Q: The site to be covered mixes aromatic side chains, charged groups and loop backbone. How can a nanobody bury the greasy parts while satisfying the polar ones? The target is UPF0225 protein F9K25_04390 from Pseudomonadota, possibly just one domain of it.

Target sequence: MNAGSACPCDLGKAYAACCGPYLDHAQRPATAEALMRSRYSGYVLARKDYLLRTWHESTRPGALDLNDAGTVRWLGLKILRTEAGGPDDARGVVEFVARYKVGGKAHRLHETSRFVREGGQWFYLDGA

Starting nanobody: EVQLVESGGGLVQAGGSLRLSCVASGIGYRLSLMAWYRQPPGNERDWVATISTEGTAYADSVKGRFTVSRDNAKNTLYLQMNSLEPEDTATYYCWDGIALIWGQGTLVTVSS

The two are predicted to dock like this:
Amino acid sequence: MNAGSACPCDLGKAYAACCGPYLDHAQRPATAEALMRSRYSGYVLARKDYLLRTWHESTRPGALDLNDAGTVRWLGLKILRTEAGGPDDARGVVEFVARYKVGGKAHRLHETSRFVREGGQWFYLDGA
Amino acid sequence: EVQLVESGGGLVQAGGSLRLSCVASGIGYRLSLMAWYRQPPGNERDWVATISTEGTAYADSVKGRFTVSRDNAKNTLYLQMNSLEPEDTATYYCWDGIALIWGQGTLVTVSS
């Protein structure tokens, strides 16, 4: 991703000033929302390594298949609400809609995701 | 850990029907974005159908003949395949678009 490109999670922001520090420079998101946005960018940019290391170990998928050819093209993200998830919280909830394209057609994914903070680091838990 | 296991494949005559299942296992797992793909012998994996919280989508080649559905209580994704044609012969794979994992596949052979 070019540093001057729009961030996948928010087309009004430069990638280098939004998700780039988390994906490319080992900085850690301070909030559940920031983690959620960076994980969305991780899906857009096929950063399975980032997705796995920010996934809570209790719910993390098995070994990463680097030869996986699954194709969904992500088109945008809108955060609908957050519940807790601030810099000093232990838990957070983020509700969002992501748009995606498959087979030449656009669709919507509406999900409410849970996050936990452990050792000063936020992790994606699941959507339950 | 999260796993996907497909079943329901087999040999069927042209014009027949099959129902494929994909059972997902794993704690805290949801079926938010799931898809079926297929790989005909000697060919690349092709998209068949997708189901998400907002609806379903189908490849033009299967529209009207195949139906994707899910039963969240059973963590199971289904593909109902009707009016099968020899061109539908393939290994069918279940894919989870959130966990980025594939099942091992189930073979469907449609004979003329």
């Amino acid at each position: 991703m070019n540093a001057g490109s729009a961030c996948p999670c928010d087309l009004g922001k430069a990638y280098a000033a939004c998700c780039g520090p988390y994906l490319d420079h080992a900085q850690r998101p301070a909030t559940a929302e920031a983690l959620m946005r960076s994980r969305y960018s991780g899906y857009v940019l096929a950063r399975k390594d980032y997705l796995l290391r920010t996934w809570h170990e209790s719910t993390r998928p098995g070994a990463l298949d680097l030869n996986d050819a699954g194709t969904v093209r992500w088109l945008g993200l809108k955060i609908l609400r957050t519940e807790a998830g601030g810099p000093d919280d232990a838990r957070g909830v983020v509700e969002f809609v992501a748009r995606y394209k498959v087979g030449g057609k656009a669709h919507r994914l509406h999900e409410t995701s849970r996050f936990v903070r452990e050792g000063g680091q936020w992790f994606y838990l699941d959507g339950a | 850990e999260v796993q996907l296991v497909e079943s329901g494949g087999g040999l069927v005559q042209a014009g027949g029907s099959l129902r494929l299942s994909c059972v997902a296992s794993g704690i805290g797992y949801r079926l938010s974005l799931m898809a079926w793909y297929r790989q005909p012998p000697g060919n690349e994996r092709d998209w068949v159908a997708t189901i998400s919280t907002e609806g379903t989508a189908y490849a033009d080649s299967v529209k009207g003949r195949f139906t994707v559905s899910r039963d969240n209580a059973k963590n199971t994704l289904y593909l109902q395949m009707n009016s099968l044609e020899p061109e539908d012969t393939a290994t069918y794979y279940c894919w989870d678009g959130i966990a980025l994992i594939w099942g091992q596949g189930t073979l469907v052979t449609v004979s003329s």

A: It has to pair shape with well-placed hydrogen bonds. Every structure and effect on binding here is computed, not measured. Numbering runs sequentially along each chain, without an antibody scheme. Each mutant is built on and compared with the incumbent, the best design so far.

Q: What does R30Y/L33G/I101L do? In CDR1, Arg30 rests on target Gly127 and Leu33 on target Val72, Trp74 and Tyr100. CDR3's Ile101 grazes target Pro61.

A: It ranks far worse, with no reliable pose. Stripping Leu33 from its hydrophobic patch is a plausible cause, but the changes aren't separable.

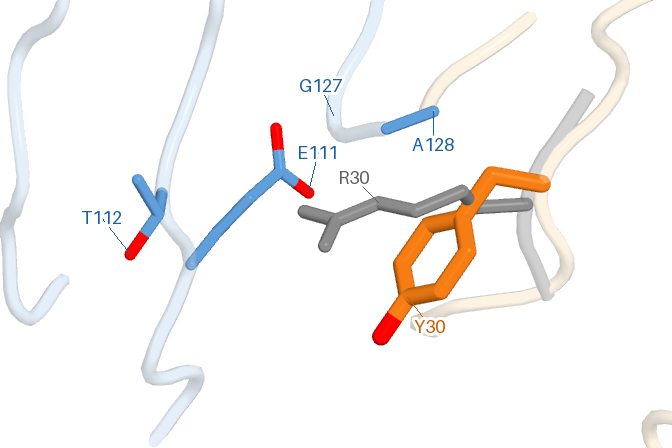
R30Y overlaid near target Glu111 and Gly127, with the old side chain gray, the new one orange and target residues blue. In every panel, a dashed line is a polar contact in that particular model; only those that persist from model to model count as bonds in the text.

Q: And I98W? Ile98, in CDR3, hydrogen-bonds through its backbone to target Tyr43.

A: Predicted affinity falls sharply, and the placement becomes uncertain. The contacts don't explain why, though this version of the binder may struggle to accommodate the ring.

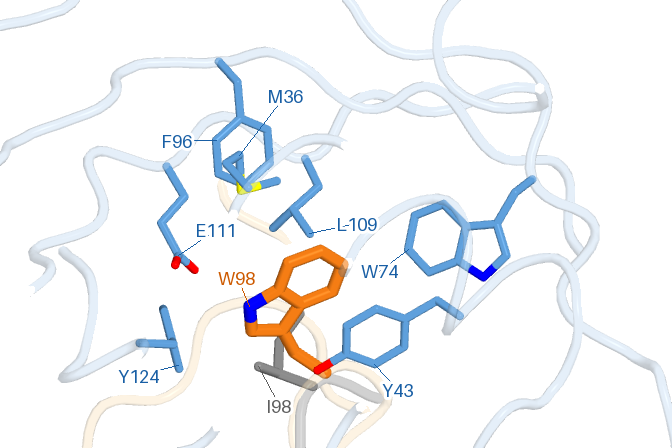
I98W among target Tyr43, Trp74 and Leu109.

Q: What about G28H, where CDR1 brushes target Thr59 and Asp126?

A: It is predicted to be harmless, but no gain, so the incumbent stays. His28 finds no lasting partner, suggesting a peripheral position.

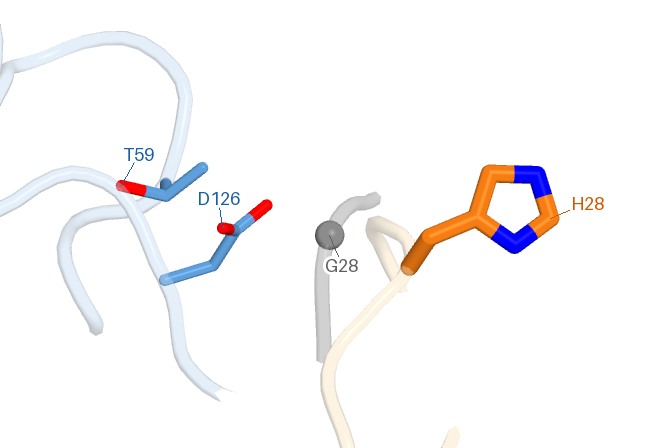
G28H beside target Thr59 and Asp126.

Q: L33A/S52Q/I98F? Leu33 covers the hydrophobic patch and Ile98 bonds to target Tyr43. CDR2's Ser52 hydrogen-bonds to target Tyr100 and the Arg108 backbone.

A: The calculation strongly disfavors it and gives no dependable complex. Three contact points change together, so none can be singled out.

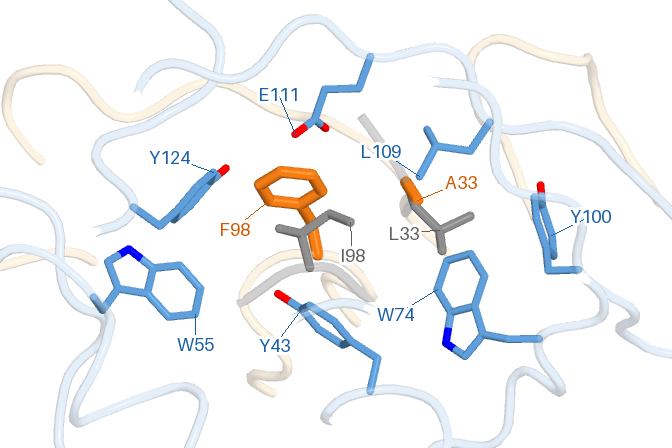
I98F and L33A overlaid near target Tyr43, Trp74 and Tyr100.

Q: G28L/T53S/L100P? Gly28 is at the rim, CDR2's Thr53 bonds to the target's His110 backbone, and CDR3's Leu100 lies against target Tyr43 and Lys48.

A: This mutant is much less likely to bind, by the model, and has no settled pose. Proline could distort CDR3, though the other changes may contribute.

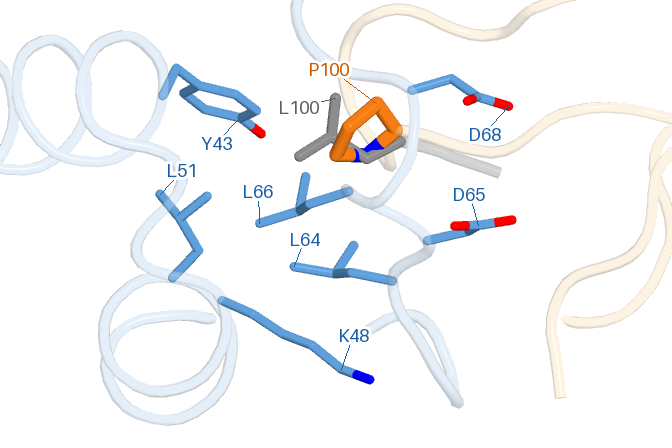
L100P near target Tyr43, Lys48 and Leu64.

Q: How does E54L fare? Glu54, in CDR2, leans on target Arg108.

A: It ranks far worse, with no trustworthy placement. An acid probably suits that positively charged neighbor better than a hydrocarbon does.

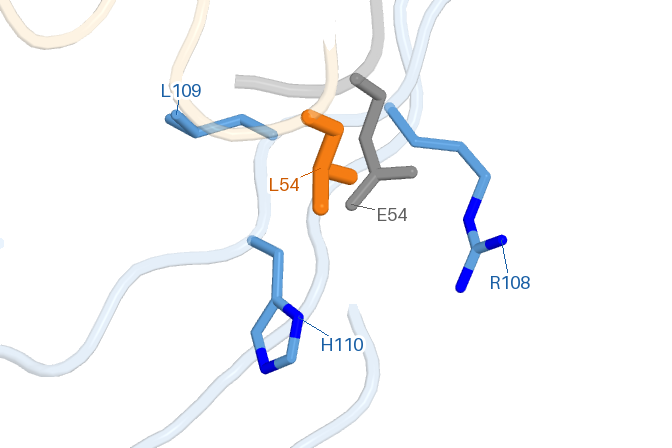
E54L beside target Arg108 and His110.

Q: And G55D? This CDR2 glycine has no consistent contact.

A: Predicted affinity rises, making this the incumbent. Asp55 meets target His107 and hydrogen-bonds to the Arg108 backbone, while binder Ser52 and Thr53 now touch target Leu109. The short polar side chain seems to secure CDR2 against the target strand.

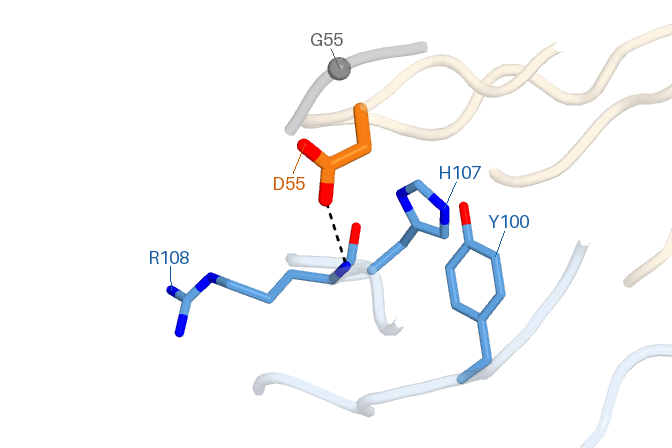
G55D with target Tyr100, His107 and Arg108.

Q: S52D/G97Y/I98W? Ser52 bonds to target Tyr100 and Arg108 and touches Leu109. In CDR3, Gly97 skims target Tyr43, while Ile98 bonds to it and touches target Trp55.

A: The calculation favors the set, and it is carried forward. Asp52 keeps the bond to target Tyr100, and Tyr97 covers target Gly70, Thr71 and Val72. Trp98 contacts target Tyr43, Trp74 and Leu109 and hydrogen-bonds to Glu111. The added buried surface probably helps. Since I98W alone ranked far worse, its effect appears to depend on the surrounding changes.

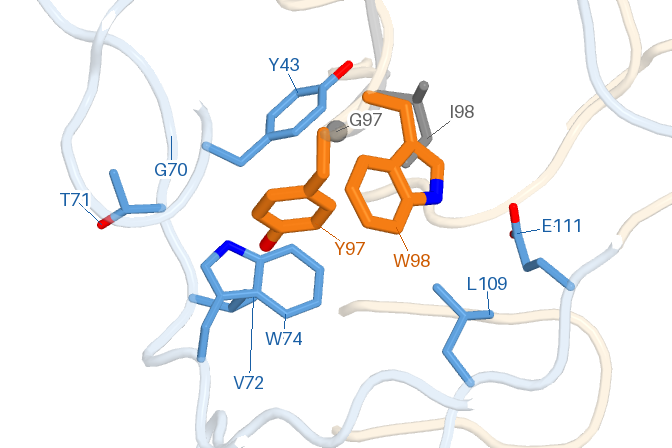
I98W and G97Y with target Tyr43, Val72, Trp74 and Glu111.

Q: S32F/D52E/D55F/W95F? All four old residues make hydrogen bonds: CDR1's Ser32 to target Glu111, Asp52 to target Tyr100, Asp55 to target His107, and CDR3's Trp95 to the target's Gly70 backbone.

A: Together they are predicted to be very harmful, and no clear pose emerges. Phenylalanine side chains cannot replace those bonds, which may explain it.

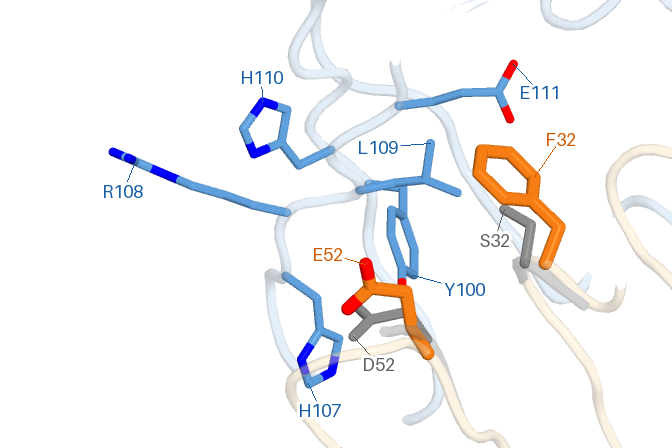
D52E and S32F near target Tyr100 and Glu111.

Q: A57Q/Y97Q/L100Q? CDR2's Ala57 lightly touches target Val102 and His107, and Tyr97 covers target Gly70 to Val72. Leu100 sits on target Tyr43 and Leu64, pairing backbones with Asp65.

A: Predicted affinity falls steeply, without a credible pose. Glutamines may be too polar for these packing roles.

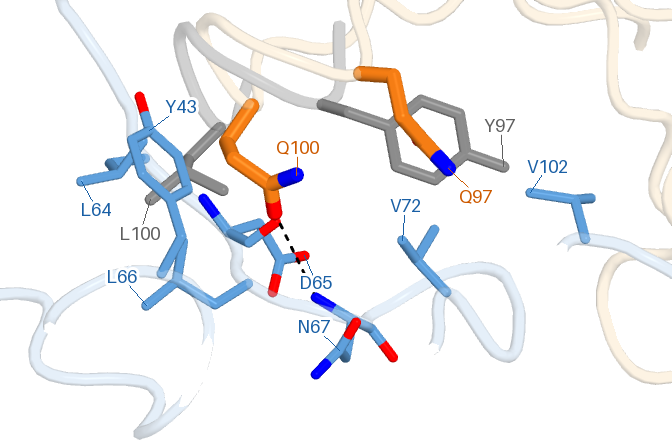
L100Q and Y97Q near target Tyr43, Leu64 and Val72.

Q: G28S/A57L/W95L? Gly28 and Ala57 make only glancing contacts, while Trp95 rests on target Gly70 and bonds to its backbone.

A: It ranks far worse. Ser28 grazes target Thr59 and Leu57 reaches target Tyr100 and His107, but Leu95 only brushes target Ala69. Tyr97 also loses target Gly70 and Thr71, so a looser hold on that loop may be responsible.

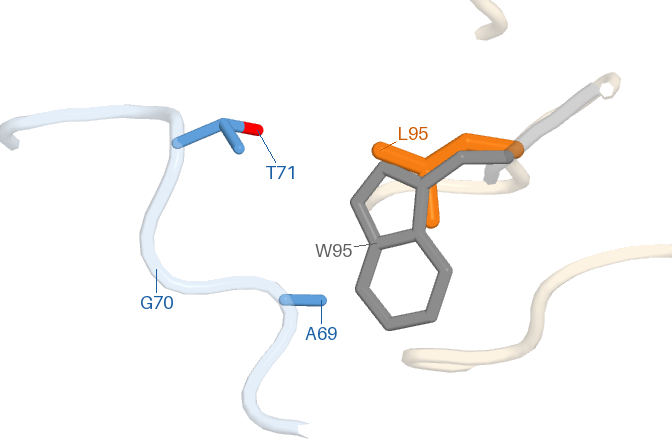
W95L beside target Ala69, Gly70 and Thr71.

Q: I27N/D52N/T53D/W98I? CDR1's Ile27 skims target Ser58 and Thr59, and Thr53 skims target Leu109 and His110. Asp52 bonds to target Tyr100, and Trp98 nestles among target Tyr43, Trp74, Leu109 and Glu111.

A: This mutant is more likely to bind, by the model, and becomes the incumbent. Asn27 hydrogen-bonds to the target's Ser58 backbone, and Asn52 to target Tyr100 and the Arg108 backbone. Asp53 has no stable contact, and Ile98 keeps the backbone bond to target Tyr43. The new bonds may outweigh the lost ring, though no change is isolated.

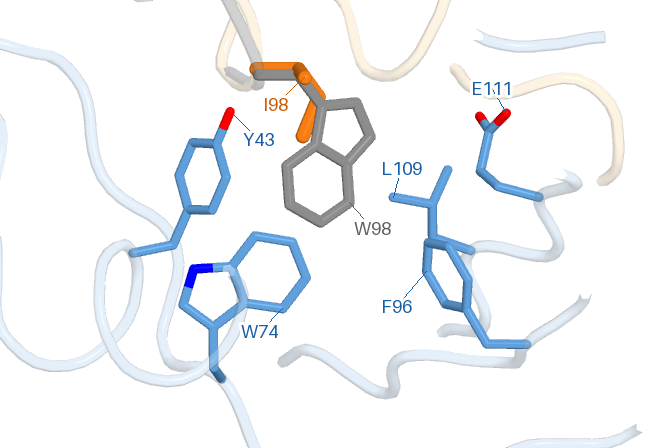
W98I among target Tyr43, Trp74 and Leu109.

Q: R30E/S32D/L100H? Arg30 touches target Gly127 and Ser32 bonds to target Glu111. Leu100 contacts target Tyr43, Lys48, Leu64 and Asp65.

A: It is strongly disfavored by the calculation, and the nanobody docks differently. Glu30 forms a salt bridge with target Lys101, Asp32 with target Arg73 and Lys101, and His100 meets target Leu45. Repulsion between the new acids and target Glu111 may discourage the earlier pose.

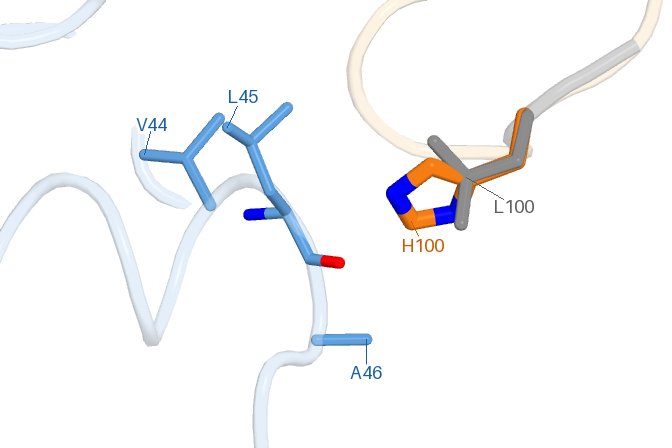
L100H with target Val44, Leu45 and Ala46, the two binders superposed.

Q: D55L/A99L/L100T? Asp55 bonds to target His107, CDR3's Ala99 grazes target Trp55, Pro61 and Leu64, and Leu100 holds the contacts just described.

A: It ranks far worse, and its position is unresolved. Losing Asp55's bond, crowding at 99 or weaker packing at 100 could each contribute.

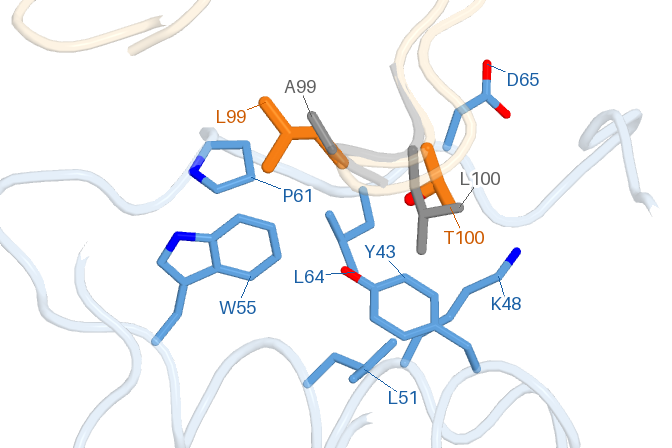
L100T and A99L overlaid near target Tyr43, Trp55 and Leu64.

Q: What about W95S? Trp95 lies on target Ala69 and Gly70, bonding to the latter's backbone.

A: Predicted affinity falls. Ser95 makes no persistent contact, and binder Tyr37 and Tyr97 lose target Gly70, although Tyr37 gains a bond to target Thr71. Serine is presumably too short to replace the indole's flat face and NH.

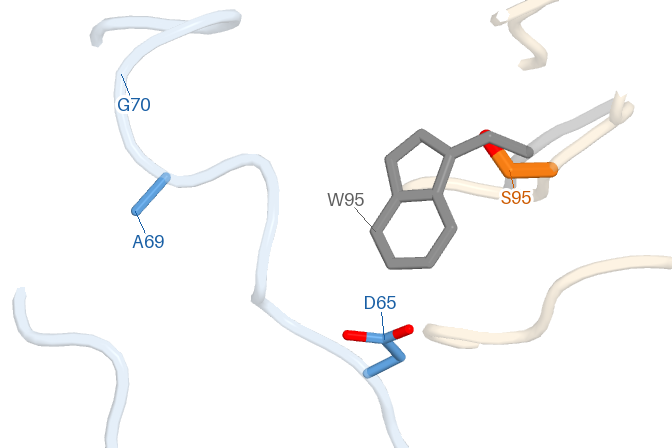
W95S near target Asp65, Ala69 and Gly70.

Q: G28N/L33S/A99V? Gly28 and Ala99 touch the target only lightly, while Leu33 sits against target Trp74, Tyr100 and Leu109.

A: The combination is predicted to be very harmful, yielding no convincing pose. Every mutant that shrinks Leu33 fares this way, which suggests its bulk matters, but each carries other changes.

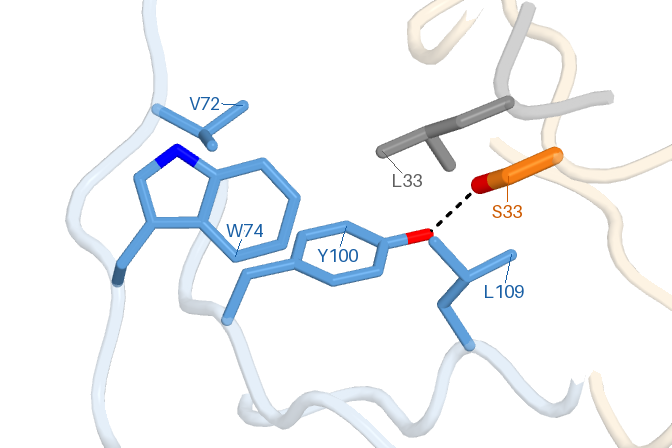
L33S among target Val72, Trp74, Tyr100 and Leu109.

Q: Which design comes out best?

A: The one carrying I27N/S52N/T53D/G55D/G97Y. It ranks far better than the start, and its interface is predicted with confidence.

Its sequence: EVQLVESGGGLVQAGGSLRLSCVASGNGYRLSLMAWYRQPPGNERDWVATINDEDTAYADSVKGRFTVSRDNAKNTLYLQMNSLEPEDTATYYCWDYIALIWGQGTLVTVSS

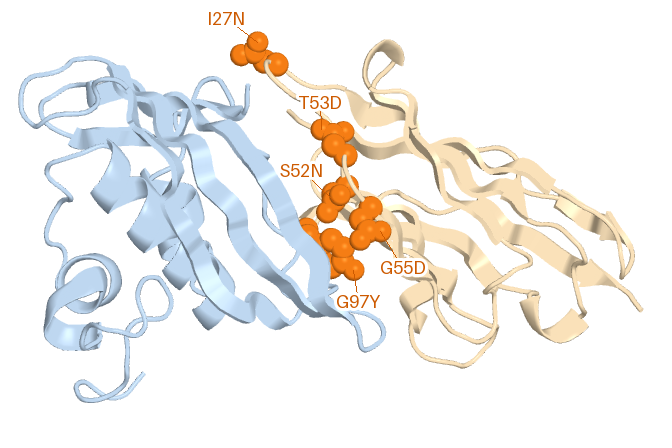
The final complex, with the target pale blue, the binder pale orange and side chains that differ from the start as orange spheres.

Q: So what does this target want from a binder?

A: The predictions favor aromatic cover for the target's Ala69 to Val72 loop, from binder Trp95 and Tyr97. They favor leucines at binder 33, against target Trp74, Tyr100 and Leu109, and at binder 100, against target Tyr43, Lys48 and Leu64. Binder position 98 bonds through its backbone to target Tyr43, and isoleucine is the safer choice there because tryptophan depends on context.

Polar groups suit the rest: binder Asn52 for target Tyr100 and the Arg108 backbone, Asp55 for target His107, Glu54 near target Arg108, Ser32 for target Glu111 and Asn27 for the target's Ser58 backbone. Single changes support Glu54, Asp55 and Trp95, while the other preferences rest largely on combined changes.

The calculation argues against shrinking Trp95 or putting leucine at 54. More tentatively, it disfavors shrinking Leu33, placing proline or polar residues at 100, and adding acids at 30 and 32.